Researcher: The target is an HPt domain-containing protein from Alphaproteobacteria, possibly one domain of a longer chain.

The target sequence is MSDMLCEETLNELVEQVGAELVATLLVDLADDAGGRVANMQNLLAANDMDELRKEAHTLKSSTGTLGLTLLSEQAAIIERKLVTGEGPEVAPIVPELTKLLEDGLAAANIWIADKV

The starting minibinder is SKFAYLSRRFLLEAAEALKREIPPDEFARRVREFIEEFGDDDEDDEEDFDRIMEQLLRALRRIRRRRRRR

Predicted structure:
């Protein structure tokens, strides 16, 4: 069981709402989170910390809802640091989000293939 | 948490909409009423609920198009 993907979360969702909806939401998340991570890198470069905080909040919630736990945890760290005035400390974290997303989506794609 | 609970409720509403073939516009109206009635004063959570609603709406429309082609 991968730390990048909480299969328990996804399996519970499938039991409650069906595999078709969960798989569709994961596919939509891939596009949405990809754009959001790219936007966060741009916001960091522009020093737009308020918008960066808002994007981190959304990334945390959307990825956490669908079981991308490691990425959600990093997004939560970014949000927390920006809320507490520790904005410069997010600079080394934000660039790593792309790899975490790629790894999380790879795990999700494997999970989807097993269910469809 | 309150966010996790409400987001799960929205997913359940979406599943019901697929099962009973509720039109996407009616689904969106029901979810927006939940956001207005049970959402709190937290501005960040309200924006997240709106985004979740739009993502579910997109997913419902995509699933319905696929089902009609089969």
């Amino acid at each position: 069981m991968s730390d990048m993907l909480c299969e328990e979360t996804l399996n519970e969702l499938v039991e409650q709402v069906g595999a078709e909806l969960v798989a569709t939401l994961l596919v939509d998340l891939a596009d949405d989170a990809g754009g959001r991570v790219a936007n966060m890198q741009n916001l960091l470069a522009a020093n737009d910390m308020d918008e960066l905080r808002k994007e981190a909040h959304t990334l945390k919630s959307s990825t956490g809802t669908l079981g991308l736990t490691l990425l959600s945890e990093q997004a939560a760290i970014i949000e927390r640091k920006l809320v507490t005035g520790e904005g410069p400390e997010v600079a080394p974290i934000v660039p790593e989000l792309t790899k975490l997303l790629e790894d999380g989506l790879a795990a999700a794609n494997i999970w989807i293939a097993d269910k469809v | 948490s309150k966010f996790a609970y409400l987001s799960r409720r929205f997913l359940l509403e979406a599943a019901e909409a697929l099962k009973r073939e509720i039109p996407p516009d009616e689904f969106a109206r029901r979810v927006r009423e939940f956001i207005e009635e049970f959402g709190d004063d937290d501005e960040d959570d309200e924006e997240d609920f709106d985004r979740i609603m739009e993502q579910l709406l997109r997913a419902l429309r995509r699933i319905r198009r696929r089902r009609r082609r089969r």

Where is the site?

Modeller: It lies on the target's helices, with nonpolar L13, V17, L21 and L25, acidic E20 and D28, and a polar stretch including H57, T58 and S61. The binder faces it with helices 1 and 3. All structures and binding effects here are computed, and only experiments could confirm them.

Researcher: The starting design is our template, the best so far. What does F3H/L11R/I63L/R66F do to it?

Modeller: Computed binding drops sharply, and no reliable pose emerges. In the template, binder F3 rests on target S61, L11 on target L13 and L25, and I63 on target E20, L21 and T24, while R66 forms a salt bridge with target E20. Putting arginine among leucines may be costly, but no swap is tested alone here.

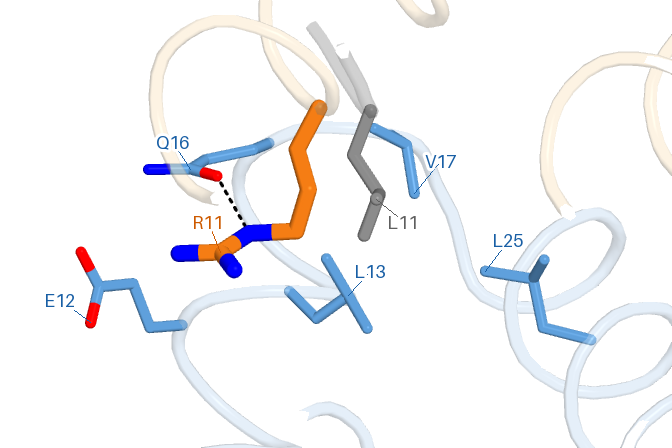
Binder L11R near target L13, V17 and L25, with the old side chain gray, the new one orange and target residues blue. The close-ups each come from a single predicted structure, whose polar contacts are dashed; the description keeps to bonds found in a majority of the models.

Researcher: What about I63K alone?

Modeller: It is expected to hurt badly, leaving the binder's placement uncertain. Lysine might seem a match for target E20, but the isoleucine also covers target L21 and T24. I infer that this spot needs nonpolar packing more than another charge.

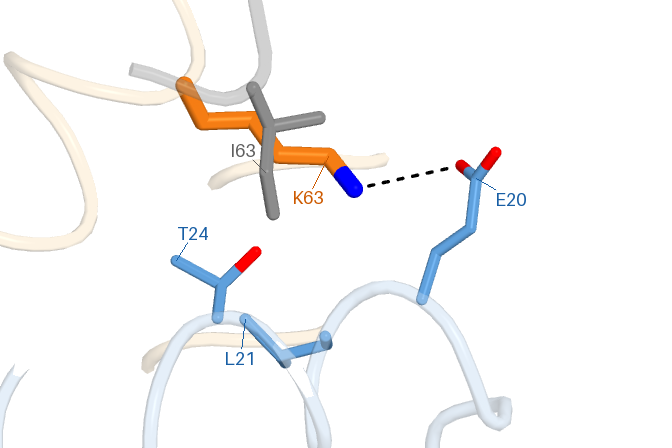
Binder I63K beside target E20, L21 and T24.

Researcher: How does F3R/A15G/L18Y/R66N fare?

Modeller: Computed binding falls steeply, with no dependable complex to inspect. The swaps remove binder F3 from target S61, the A15 methyl from target V17 and the R66 charge from target E20, and enlarge a residue that grazes target L21. Glycine may also loosen helix 1. Their effects can't be separated.

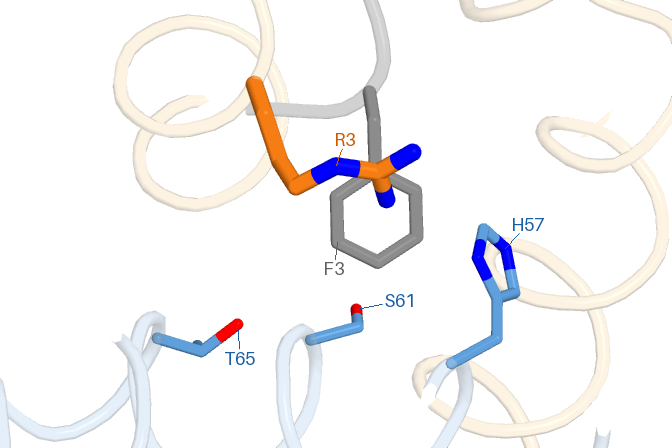
Binder F3R with target H57, S61 and T65.

Researcher: And R8F/L12F/R62Q?

Modeller: Computed binding goes down. Binder R8 lies against target L13 and hydrogen-bonds to Q16, whereas F8 only leans on Q16. F12 gives up the leucine's packing on target Q16, and binder L11 loses its target leucines. Q62 drops the salt bridge to target D28, though binder R58 takes that over. The larger rings seem to fit helix 1's patch less well.

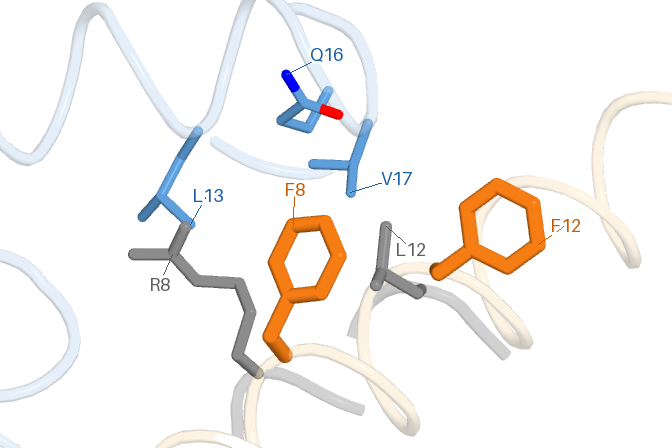
Binder R8F and L12F near target L13, Q16 and V17.

Researcher: What happens with just R8T?

Modeller: That is expected to hurt. Threonine hardly reaches target Q16, so the arginine's hydrogen bond and its packing on target L13 both go. Binder L11 also slips off target L25, and added contacts along helix 3 don't compensate. Arginine probably suits position 8 because it combines a long packing stem with a polar tip.

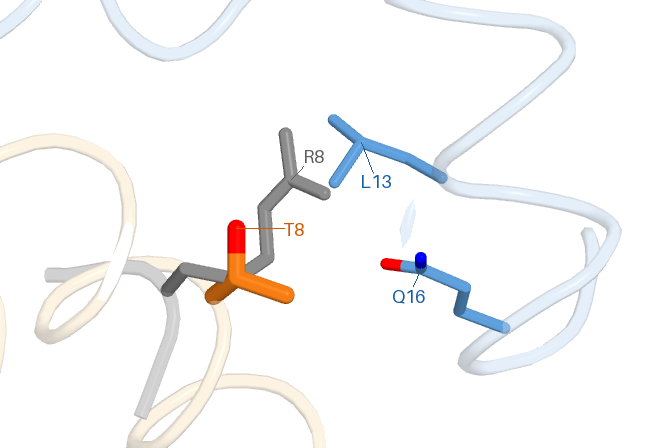
Binder R8T beside target L13 and Q16.

Researcher: What does L11Y do?

Modeller: Computed binding stays about level, so the template stands. Tyrosine keeps the leucine's contacts with target L13 and L25 and adds a hydrogen bond to T65, while binder D48 loses one to target S61. There is apparently room for a ring, with no net benefit.

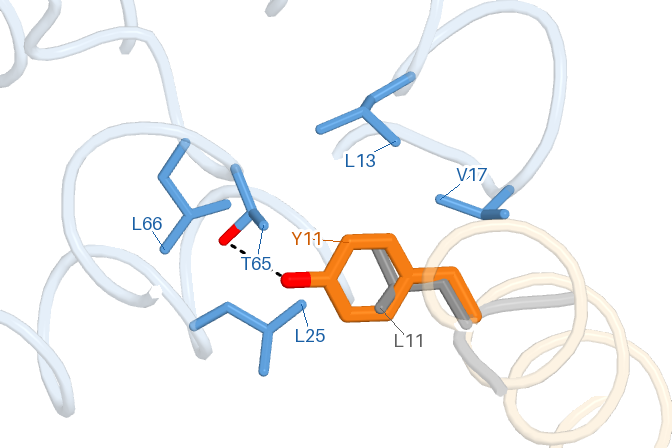
Binder L11Y among target L13, V17, L25, T65 and L66.

Researcher: The next trial is S7A/A15S/R62I.

Modeller: Computed binding goes up, and this becomes the template. Binder S15 still sits against target V17, and its hydroxyl now hydrogen-bonds to that residue's backbone. I62 trades a salt bridge with target D28 for packing on T24, while binder R58 pairs with D28 instead. A7, like the serine, only brushes target T65. The gain may come from adding contacts while keeping the acid paired, but the credit is shared.

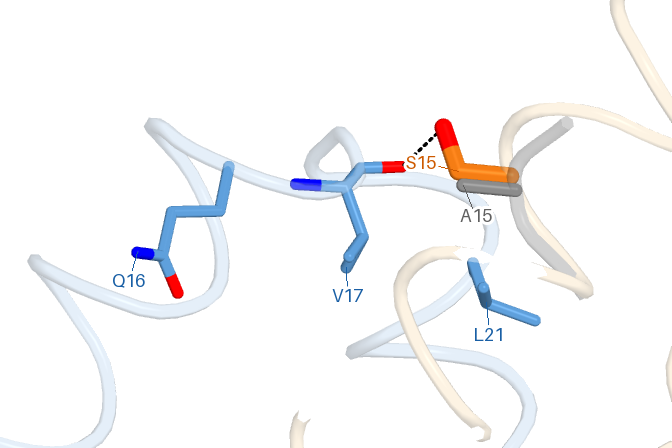
Binder A15S near target Q16, V17 and L21.

Researcher: On that template, what about R8T/D45E/R51E?

Modeller: This is expected to hurt greatly, and the pose becomes unreliable. R8T is already unfavorable alone. D45E lengthens a side chain that hydrogen-bonds to target H57. R51E replaces an arginine that lies on target T58, near the like charge of target R36. Reversing that charge looks attractive, but any benefit is hidden here.

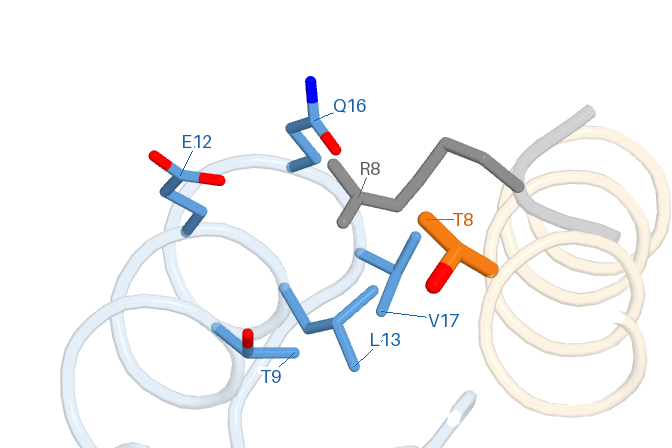
Binder R8T, overlaid on the template's pose, near target E12, L13 and Q16.

Researcher: And A4L?

Modeller: Computed binding rises, so L4 joins the template. The binder's alanine has no consistent target contact, and leucine just grazes target G64 and T65. It may cover a little more surface or steady helix 1, but such light contact doesn't fully explain the gain.

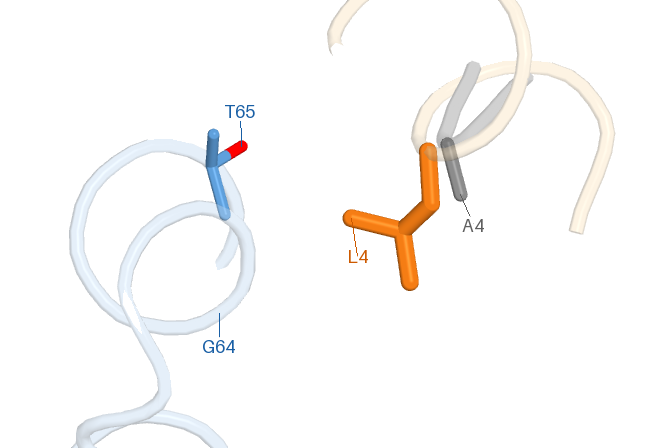
Binder A4L beside target G64 and T65.

Researcher: What comes of S15A/A59I/I62L?

Modeller: A large fall in computed binding, with no trustworthy pose. S15A removes the hydroxyl that bonds to target V17's backbone, though the starting design docks with alanine there. Binder A59 and I62 both lie against target T24, so a bulkier residue at 59 and a reshaped one at 62 could crowd it. That remains a guess.

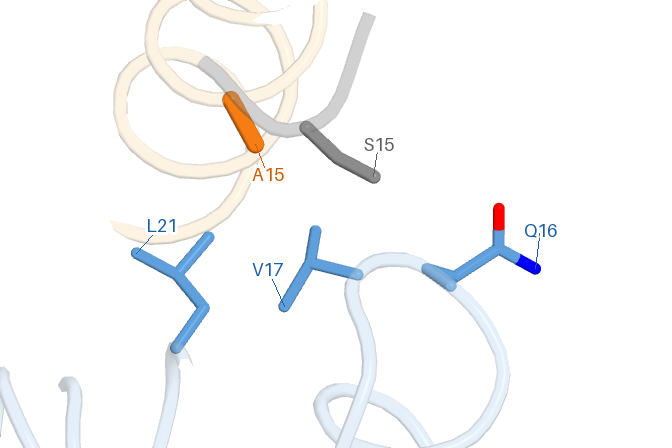
Binder S15A with target Q16, V17 and L21.

Researcher: How about R8L/D44E/R58M?

Modeller: Computed binding goes far down, and the binder has no clear placement. Each swap alters a salt bridge: binder R8 now pairs with target E12, D44 with target R53, and R58 with target D28. Leucine and methionine cannot pair with acids, and glutamate keeps its charge but changes its reach. Any of these could contribute.

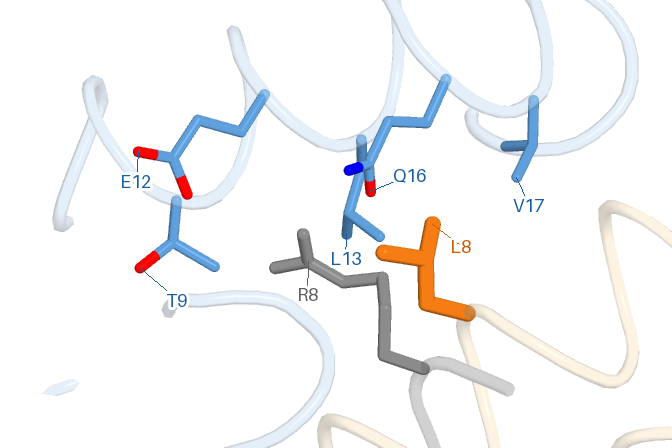
Binder R8L, overlaid on the template's pose, near target E12, L13 and Q16.

Researcher: What does D45S/I52F/Q55N give?

Modeller: It is expected to do a lot of harm, and no convincing pose remains. Binder D45 hydrogen-bonds to target H57 and Q55 to target D28, and both replacements are shorter. Binder I52 has no lasting target contact, so phenylalanine might disturb the binder's own packing or crowd the interface. The contacts don't settle the cause.

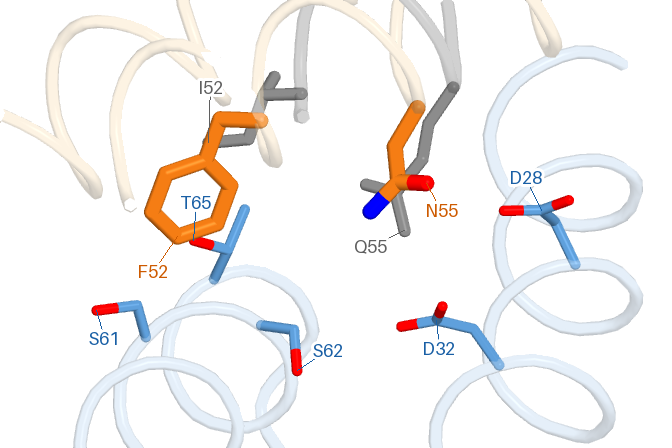
Binder Q55N and I52F, overlaid on the template's pose, near target D28, D32, S61, S62 and T65.

Researcher: And R8Q/D44H/R51D?

Modeller: Computed binding drops heavily, leaving the complex undefined. Binder Q8 could still hydrogen-bond, but lacks the charge to pair with target E12, and H44 cannot replace the acid facing target R53. Even if D51 eases repulsion from target R36, the combination probably gives up too much.

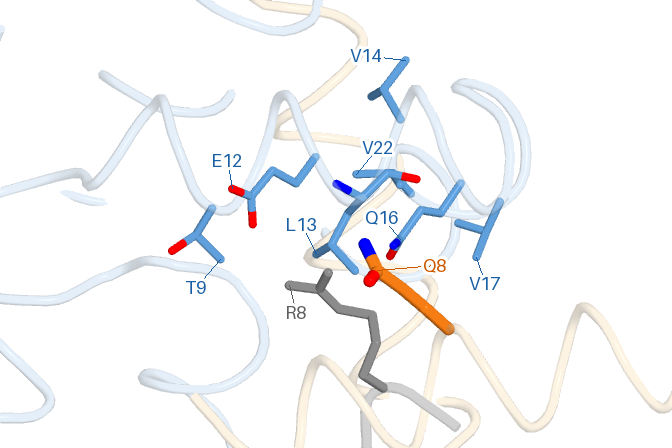
Binder R8Q, overlaid on the template's pose, near target E12, L13, Q16 and V17.

Researcher: What about L56K by itself?

Modeller: That one swap is expected to hurt severely, and the pose can no longer be trusted. Binder L56 nestles against target L25. Lysine would put a charge on that oily surface, where shedding its water is likely to be expensive.

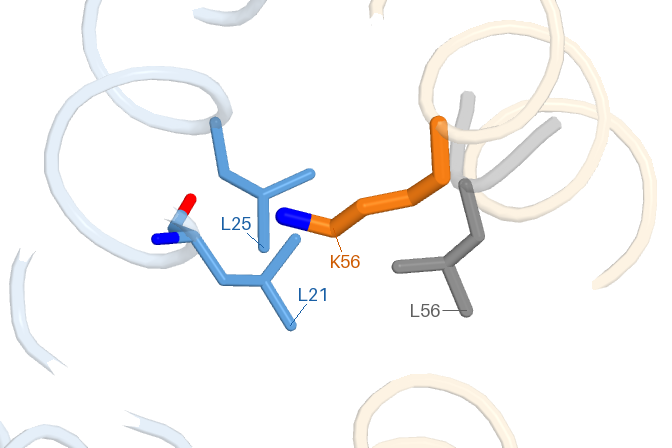
Binder L56K, overlaid on the template's pose, beside target L21 and L25.

Researcher: How does L11I/F49L/D50E/Q55S turn out?

Modeller: Computed binding goes up, making this the template. Binder I11 keeps target L13 and L25 and adds V17, while A7 settles onto target T65. S55 preserves the hydrogen bond to target D28, so a short side chain can serve there. Positions 49 and 50 stay clear of the target. Some contacts go, including binder S15's bond to the target backbone and R51's packing on target T58. Fuller coverage of the nonpolar patch may outweigh those losses, though isoleucine's share isn't isolated.

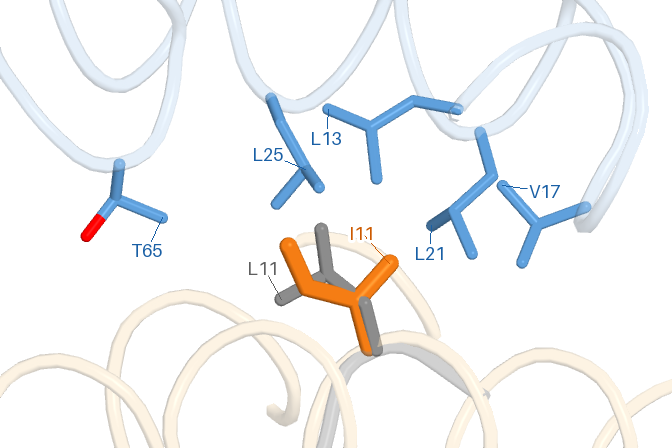
Binder L11I among target L13, V17, L21, L25 and T65.

Researcher: And L4M/D45P/R51I/I63V?

Modeller: Computed binding falls a long way. Binder P45 loses the hydrogen bond to target H57 and may distort helix 3, and neighboring D44 loses its salt bridge to target R53. The smaller V63 keeps target E20 and T24 but no longer reaches L21. I51 removes the like charge near target R36 yet makes little contact. New packing, including M4 on target G64 and binder I52 on target L29, apparently can't make up the difference.

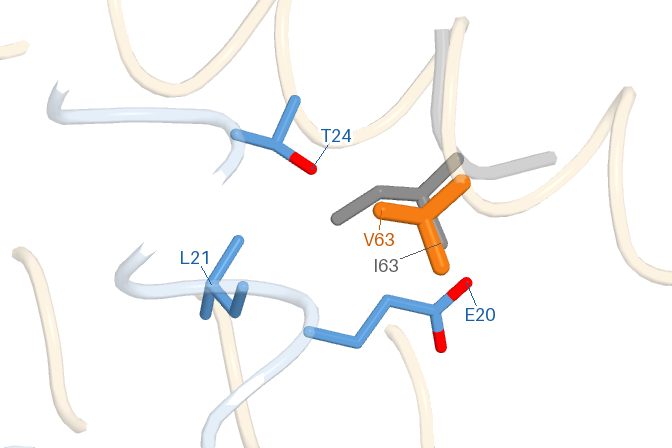
Binder I63V beside target E20, L21 and T24.

Researcher: Which design is best overall?

Modeller: The one carrying A4L/S7A/L11I/A15S/F49L/D50E/Q55S/R62I. Its computed binding is far better than the start's, and its interface is predicted with confidence.

Its sequence is SKFLYLARRFILEASEALKREIPPDEFARRVREFIEEFGDDDEDDEEDLERIMESLLRALRIIRRRRRRR

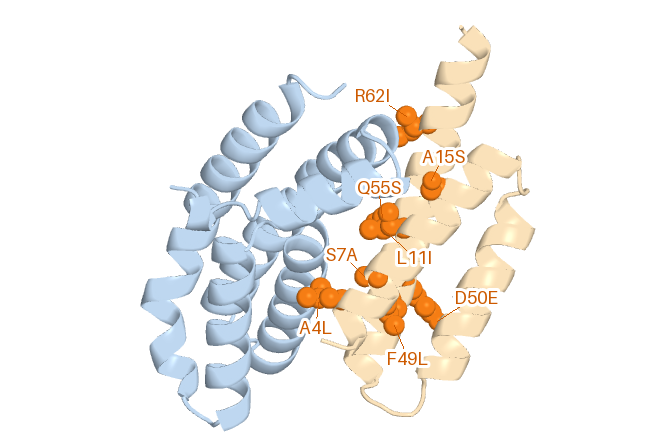
The whole final complex, with the target pale blue, the binder pale orange and side chains that differ from the start as orange spheres.

Researcher: So what does this target want from a binder?

Modeller: The predictions favor a nonpolar center: binder I11 on target L13, V17 and L25, L56 on target L25, and I63 on target L21, with small A59 and branched I62 against target T24. Leucine is favored at binder position 4, and small residues fit at 7 and 15.

Around that center, they favor binder R8 reaching target E12 and Q16, R58 and S55 meeting target D28, and R66 and R67 pairing with target E20. Binder aspartates 44, 45 and 48 suit the target's R53, H57, T58 and S61, although their support comes from contacts and combined swaps.

The clearest things to avoid are lysine at binder position 56 or 63 and a short threonine at 8, each predicted to weaken binding on its own.